Biochemist: The target is a nucleotidyltransferase domain-containing protein from an unclassified Bacillus.

Target sequence: MHSLMSDFKRPWYIAGGWAVDLYLGYVSREHKDIEIVVFREDQTFLKDYLGKWDIDKVEDRELKSWGREFLHLPVHELHASNKKSGDKFEILLNETEGLEWVYRRDLRVKMPLTEAGSFTPSGLPYLSPLIVLLYKSKHIRPKDQQDFLIIYDKLSSKQKNWLSNALVLQDPEHLWLEKLREQ

Starting minibinder: QSIEDLADELLELAAALTALIASADPDDERLRRLFERFMEVFDRLIDAVFGDDYNSDGPDDPPDSPDDRIVKYFQRYFVRFDRYITRHIRRRRQ

Modelled complex:
Amino acid sequence: MHSLMSDFKRPWYIAGGWAVDLYLGYVSREHKDIEIVVFREDQTFLKDYLGKWDIDKVEDRELKSWGREFLHLPVHELHASNKKSGDKFEILLNETEGLEWVYRRDLRVKMPLTEAGSFTPSGLPYLSPLIVLLYKSKHIRPKDQQDFLIIYDKLSSKQKNWLSNALVLQDPEHLWLEKLREQ
Amino acid sequence: QSIEDLADELLELAAALTALIASADPDDERLRRLFERFMEVFDRLIDAVFGDDYNSDGPDDPPDSPDDRIVKYFQRYFVRFDRYITRHIRRRRQ
């Protein structure tokens, strides 16, 4: 993934479970999927950059070939595959508003773009663990709970407040709120 | 396996876990086996309700849909059991 995207000139981030491990600095569990984030406004640069890849969009819960159309919400998930190499990964189109990342599920939740991602010491970009956890929070799988508990131990008070405020908007009785309020 | 079948199995596992937790000296291996099975079936329920490739960034279902409610119902059991079992194992290591 790093070498594939190293020449892409627009912002991108490793997302999902691999972003958790990049934040932690170690492999915490097995991950089956490779996911990246690219901003919606940059999709044409992405399509040109991956011109030799087969890219499908997820629309109405079906995989459909991505043609020449500009993708709008609710379409946000793309599947890229390269038959020559056998490589595959997912692309998650994220939203921006000015200089802010915006949560597609609730537009009231925003984060400055300067905080939306970080880099490993080797320069690999990864999505903020707060954004990763926010997406995982909708339906908490066993692996998502593991990710939350491990990340929780590393979060600052400011970061815990951000996540708490975002979760309260979704569900004032969200199961992670009790833990986030502990000190 | 249908959503109804998965929910029925989760109810049985939740009942068994609740009973074991309430016993005077819960067996650690039985707690682990029952909880691992609960987690496996719960993952299958999420897949059955939202699709096998559903991830945390999947489709935007309306809040409080019937599908959302059944998943959230068992999610409460999952988080409670996870808290108990984590604390129980830590106490025994001390």
């Amino acid at each position: 993934m790093h070498s594939l995207m190293s020449d892409f000139k627009r912002p991108w981030y490793i997302a999902g479970g691999w972003a958790v491990d990049l934040y932690l600095g170690y492999v915490s569990r097995e991950h089956k999927d490779i996911e990246i984030v690219v901003f919606r406004e940059d999709q044409t640069f992405l399509k040109d950059y991956l011109g030799k890849w087969d890219i499908d969009k997820v629309e109405d819960r079906e995989l459909k070939s991505w043609g020449r159309e500009f993708l709008h919400l609710p379409v946000h998930e793309l599947h890229a595959s390269n038959k020559k190499s056998g490589d595959k990964f997912e692309i998650l189109l994220n939203e921006t508003e000015g200089l802010e990342w915006v949560y597609r599920r609730d537009l009231r939740v925003k984060m400055p773009l300067t905080e939306a991602g970080s880099f490993t010491p080797s320069g690999l970009p990864y999505l903020s663990p707060l954004i990763v956890l926010l997406y995982k929070s909708k339906h908490i799988r066993p692996k998502d709970q593991q990710d939350f508990l491990i990340i929780y131990d590393k979060l600052s008070s400011k970061q815990k407040n951000w996540l708490s405020n975002a979760l309260v908007l979704q569900d004032p009785e969200h199961l992670w709120l009790e833990k986030l309020r502990e000190q | 396996q249908s959503i109804e079948d998965l929910a029925d199995e989760l109810l049985e596992l939740a009942a068994a876990l609740t009973a074991l937790i309430a016993s005077a000296d819960p067996d650690d291996e039985r707690l682990r086996r029952l909880f691992e099975r609960f987690m496996e079936v719960f993952d299958r329920l999420i897949d059955a309700v939202f699709g096998d490739d559903y991830n945390s960034d999947g489709p935007d279902d309306p809040p409080d849909s019937p599908d959302d409610r059944i998943v959230k119902y068992f999610q409460r059991y999952f988080v409670r059991f996870d808290r108990y079992i984590t604390r129980h194992i830590r106490r025994r290591r001390q």

All structures and effects on binding here are computed predictions, not measurements.

What happens in the first trial, with D43F and D68E?

Structural biologist: The pair is predicted to impair binding severely, so the starting design stays. Binder D43 forms a salt bridge with target R141, and D68 hydrogen-bonds to target H139. The variant cannot be placed reliably, but phenylalanine's lack of charge is a plausible cause.

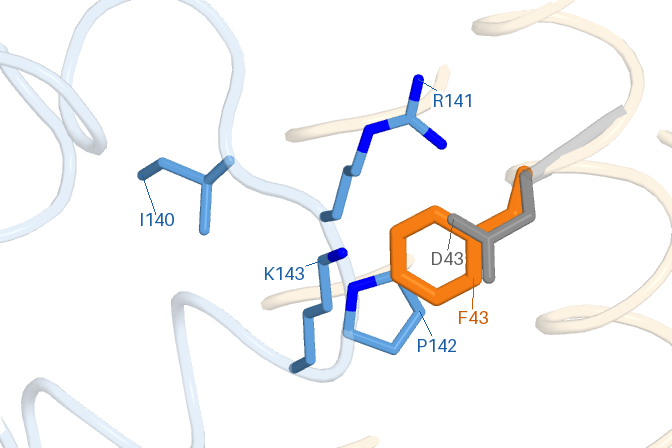
D43F, overlaid on the earlier pose, with the old side chain gray, the new orange, and target I140, R141, P142 and K143 blue. Throughout, dashed lines are the polar contacts of just the one model drawn; only those that persist from model to model count as bonds in the text.

Biochemist: What about Q75E with T86D?

Structural biologist: The modelled interaction gets stronger, making this the incumbent. In binder helix 3, E75 keeps glutamine's hydrogen bond to the target's I140 backbone, while D86 newly grazes target L149 and K179. Added negative charge may suit the nearby lysines, though neither mutation is tested alone.

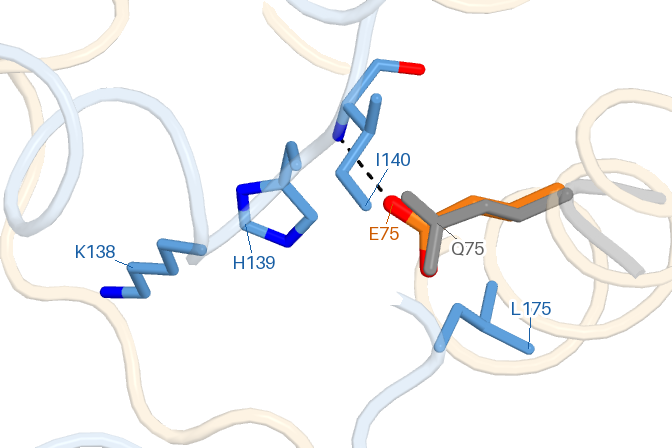
Q75E beside target K138, H139, I140 and L175.

Biochemist: And V79N with R83Y?

Structural biologist: They are predicted to destabilize the complex greatly and are dropped. Binder V79 rests against target L175, and R83 pairs with target E178 and E182. No dependable pose emerges, so I can only infer that giving up a hydrophobic contact, the charge pairing, or both is costly.

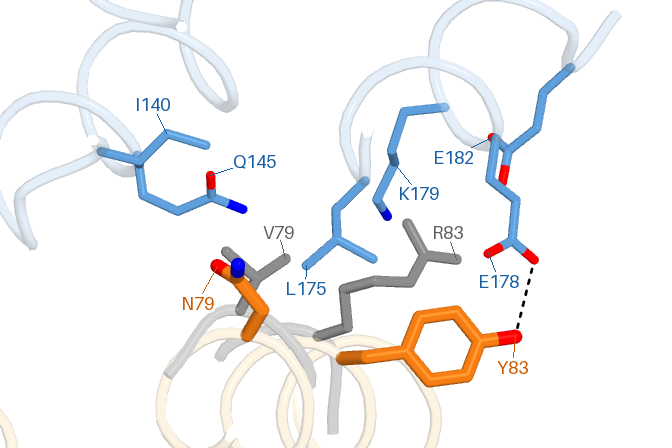
R83Y and V79N with target I140, Q145, L175, E178, K179 and E182.

Biochemist: How do M39Y and G58S fare?

Structural biologist: Affinity is expected to fall sharply, so the incumbent stands. Y39 adds a hydrogen bond to target Q146. In the binder's loop, S58 bonds to target E77 but loses glycine's backbone bonds to target H76 and R104. Serine may distort the loop, or tyrosine may be too bulky.

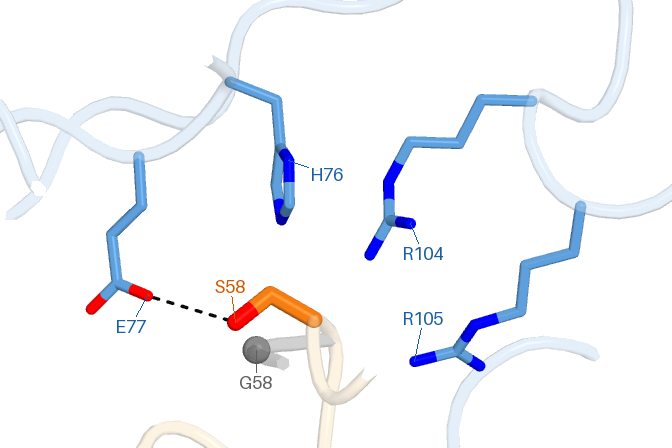
G58S near target H76, E77, R104 and R105.

Biochemist: What do I46F and P59G do?

Structural biologist: They are predicted to improve binding, and both carry forward. In binder helix 2, F46 lies against target H139 as well as R141, which isoleucine already reaches. P59 only brushes the target, whereas G59 makes a backbone hydrogen bond to target H76. A broader ring and a freer loop could each help.

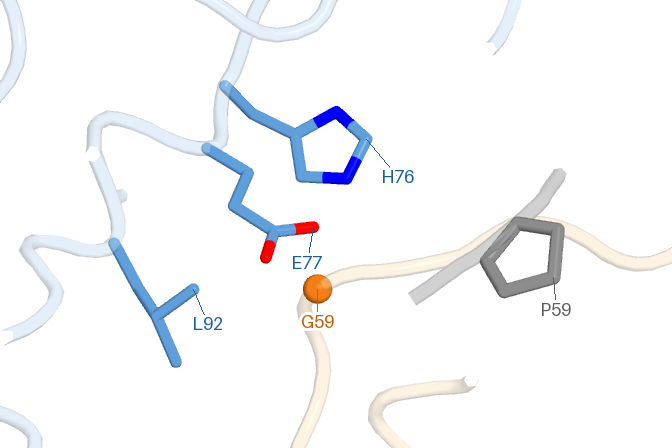
P59G, with the old binder overlaid on the new pose, near target H76, E77 and L92.

Biochemist: And F46Y with F78Y?

Structural biologist: The modelled interaction gets much weaker, so both phenylalanines stay. The tyrosines gain hydrogen bonds to the target backbone at H139 and P142, but binder position 78 loses its packing against target R141. Perhaps those bonds do not repay the cost of stripping water from the hydroxyls.

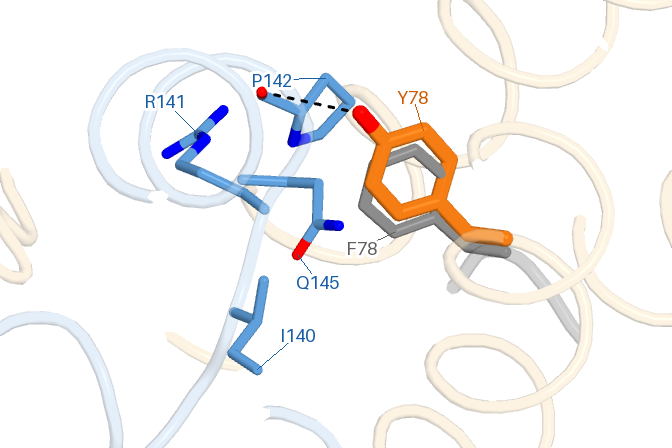
F78Y with target I140, R141, P142 and Q145.

Biochemist: What comes of Y54H and E75D?

Structural biologist: A large loss of affinity is expected, and neither is kept. Binder Y54 only skims target H139, while E75 touches target I140 and L175. The shorter aspartate may not reach them, but the variant's placement is too uncertain to tell.

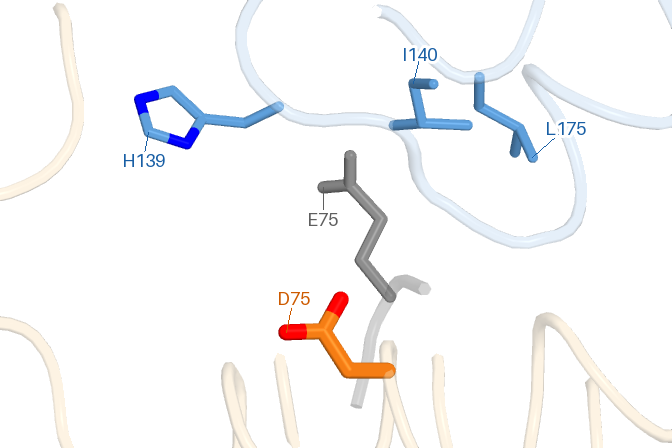
E75D beside target H139, I140 and L175.

Biochemist: How about F42L and P62Y?

Structural biologist: These are predicted to destabilize the complex markedly, leaving the incumbent in place. L42 still meets target P142. Binder position 62 leaves target K138 and H139 for R61, and binder D57 loses its salt bridge to target K136, suggesting that proline helps shape the loop.

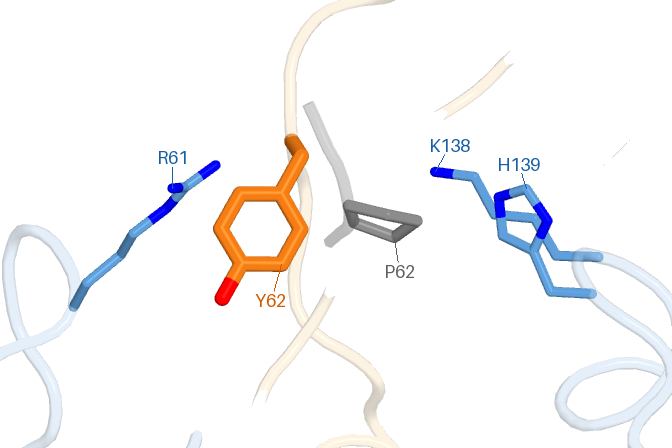
P62Y with target R61, K138 and H139.

Biochemist: What does the trial of E75Q and D82S show?

Structural biologist: Predicted binding is essentially unchanged, so the incumbent remains. Q75 keeps the bond to the target's I140 backbone despite less packing, and S82 bonds to target Q145 as aspartate does. Neither charge appears essential here.

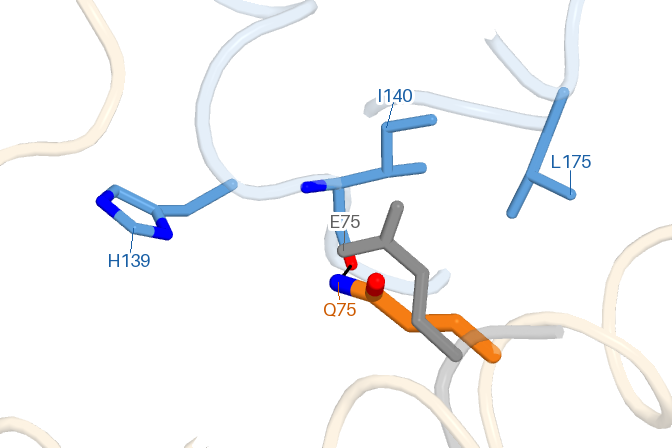
E75Q near target H139, I140 and L175.

Biochemist: And G58A with V79L?

Structural biologist: The modelled interaction holds about steady, and neither is adopted. A58 gains a backbone bond to target H76 and sits against E77 and L92. Binder L79 adds target Q145 to valine's contacts with I140 and L175. Slightly larger nonpolar groups seem tolerated, without a net benefit.

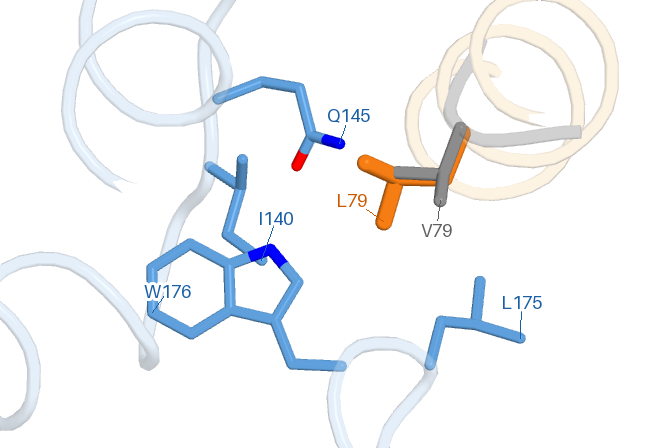
V79L among target I140, Q145, L175 and W176.

Biochemist: What happens with D68Y and R83L?

Structural biologist: Together they are predicted to stabilize the complex, giving a new incumbent. Y68 settles against target H139, which aspartate hardly reaches. L83 gives up arginine's salt bridges to target E178 and E182 and leans on K179. Ring packing may help, as may removing a positive charge beside that lysine.

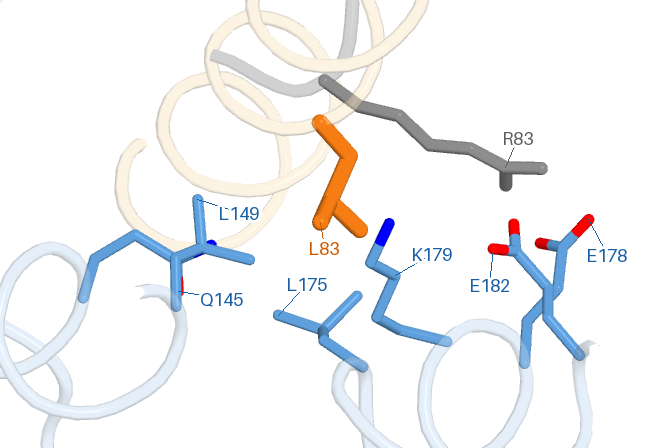
R83L with target Q145, L149, L175, E178, K179 and E182.

Biochemist: What about F46E and F78D?

Structural biologist: They are expected to reduce affinity greatly and are discarded. E46 forms a salt bridge with target R141 but leaves H139. D78 loses all of phenylalanine's packing on target I140, R141, P142 and Q145, and the binder shifts. Charge apparently cannot replace the rings' broad nonpolar surfaces.

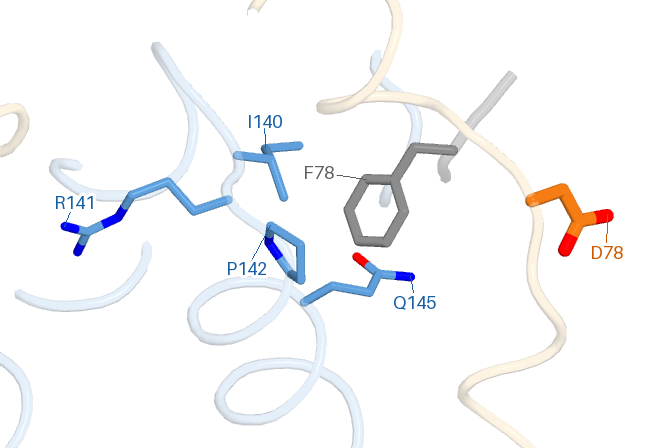
F78D beside target I140, R141, P142 and Q145.

Biochemist: How do D60E and E75M compare with the incumbent?

Structural biologist: Expected affinity is about the same, so they are not retained. Binder E60 extends its contacts from target R61 to V58 and E77. M75 still lies against target H139 and I140 without glutamate's hydrogen bond, hinting that packing there can suffice.

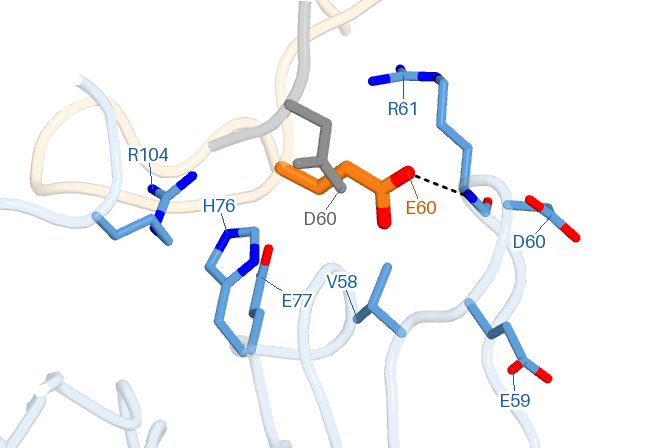
Binder D60E with target residues including V58, R61, H76, E77 and R104.

Biochemist: And D61Q with F78R?

Structural biologist: Binding is predicted to suffer badly, and the incumbent holds. Binder Q61 loses aspartate's salt bridge to target K138. R78 bonds to the target's I140 backbone but packs less widely, and binder D43 loses its pairing with target R141. Placing one arginine beside another may be unfavorable.

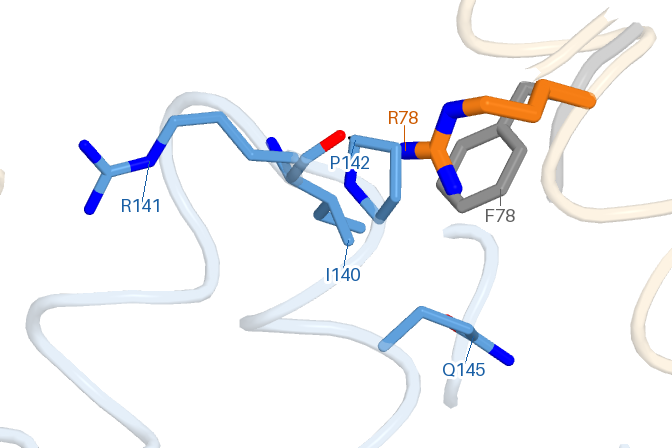
F78R near target I140, R141, P142 and Q145.

Biochemist: What follows from G58A and L83R?

Structural biologist: The modelled interaction weakens greatly, so both are set aside. A58 preserves the backbone bonds to target H76 and R104, while position 83 moves from target K179 to L175. Alanine's earlier tolerance casts suspicion on arginine, although the surrounding sequence differs.

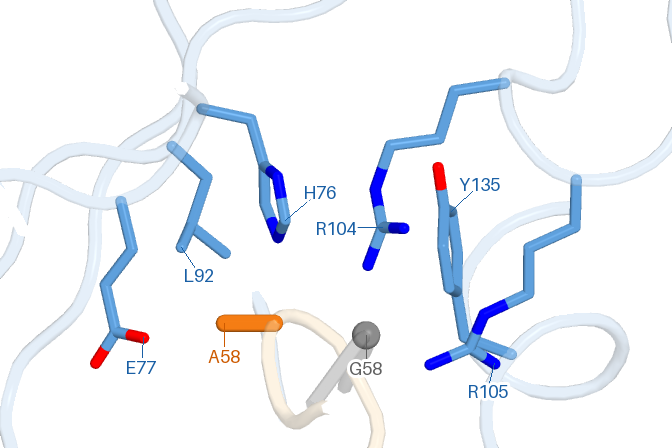
G58A with target H76, E77, L92, R104, R105 and Y135.

Biochemist: How about Y54D and R80F?

Structural biologist: This pair is predicted to impair binding and is not kept. D54 trades tyrosine's light contacts for a place beside target D33, where like charges probably repel, and binder N55 loses its bond to target E35. F80 makes no lasting contact, whereas arginine grazes target L175.

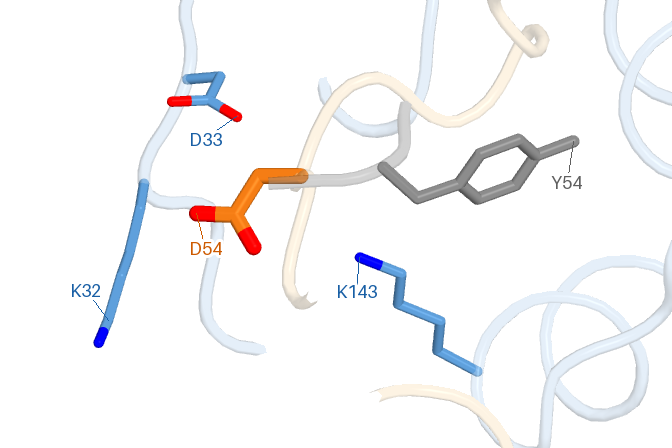
Y54D, with the old binder overlaid on the new pose, near target K32, D33 and K143.

Biochemist: And E75D with R76I?

Structural biologist: They are expected to reduce affinity steeply, so the incumbent stays. I76 still touches target L175, but D75 loses contact with target H139 and the bond to I140. Both trials containing D75 fare poorly, suggesting it is too short, though neither isolates it.

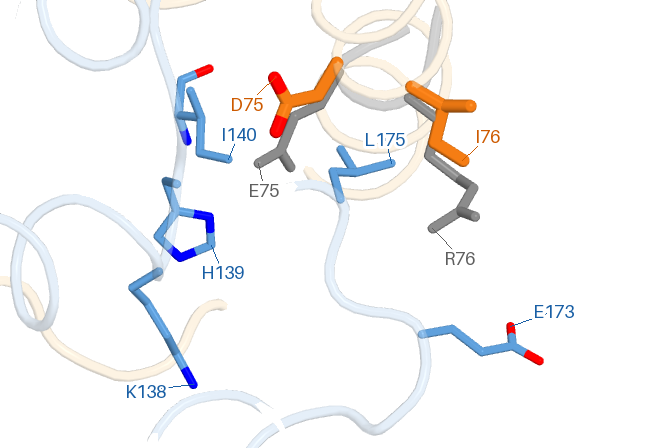
E75D and R76I with target K138, H139, I140, E173 and L175.

Biochemist: Which design comes out best overall?

Structural biologist: The one carrying I46F, P59G, D68Y, Q75E, R83L and T86D, which is predicted to bind far better than the start.

Its sequence: QSIEDLADELLELAAALTALIASADPDDERLRRLFERFMEVFDRLFDAVFGDDYNSDGGDDPPDSPDYRIVKYFERYFVRFDLYIDRHIRRRRQ

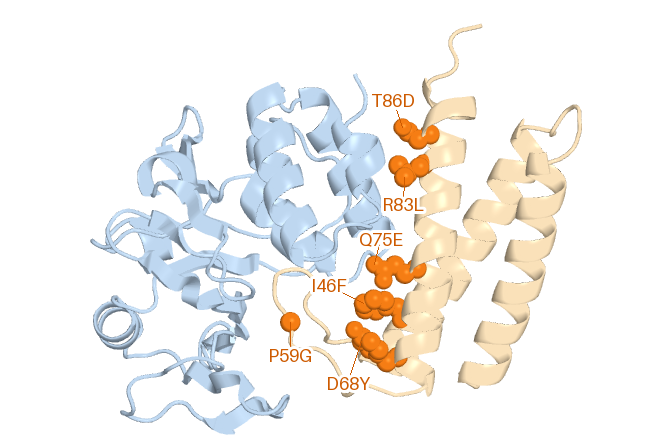
The whole final complex, with the target pale blue, the binder pale orange and side chains changed from the start as orange spheres.

Biochemist: What does this target want from a binder?

Structural biologist: The predictions favor surrounding target H139 through P142 with aromatic rings, here binder F42, F46, F50, Y68 and F78, while binder D43 and D47 pair with target R141. Along binder helix 3, they favor a side chain longer than aspartate at 75, nonpolar residues at 79 and 83, and an acid at 86 facing target K179. In the binder's loop, they favor small residues at 58 and 59 for backbone bonding, proline at 62, and aspartates at 57 and 61 for target K136 and K138.

They argue against charges or hydroxyls at binder 46 and 78, removing the acid at 43, and adding one at 54. Because every mutation comes paired with another, these preferences for single positions remain inferences.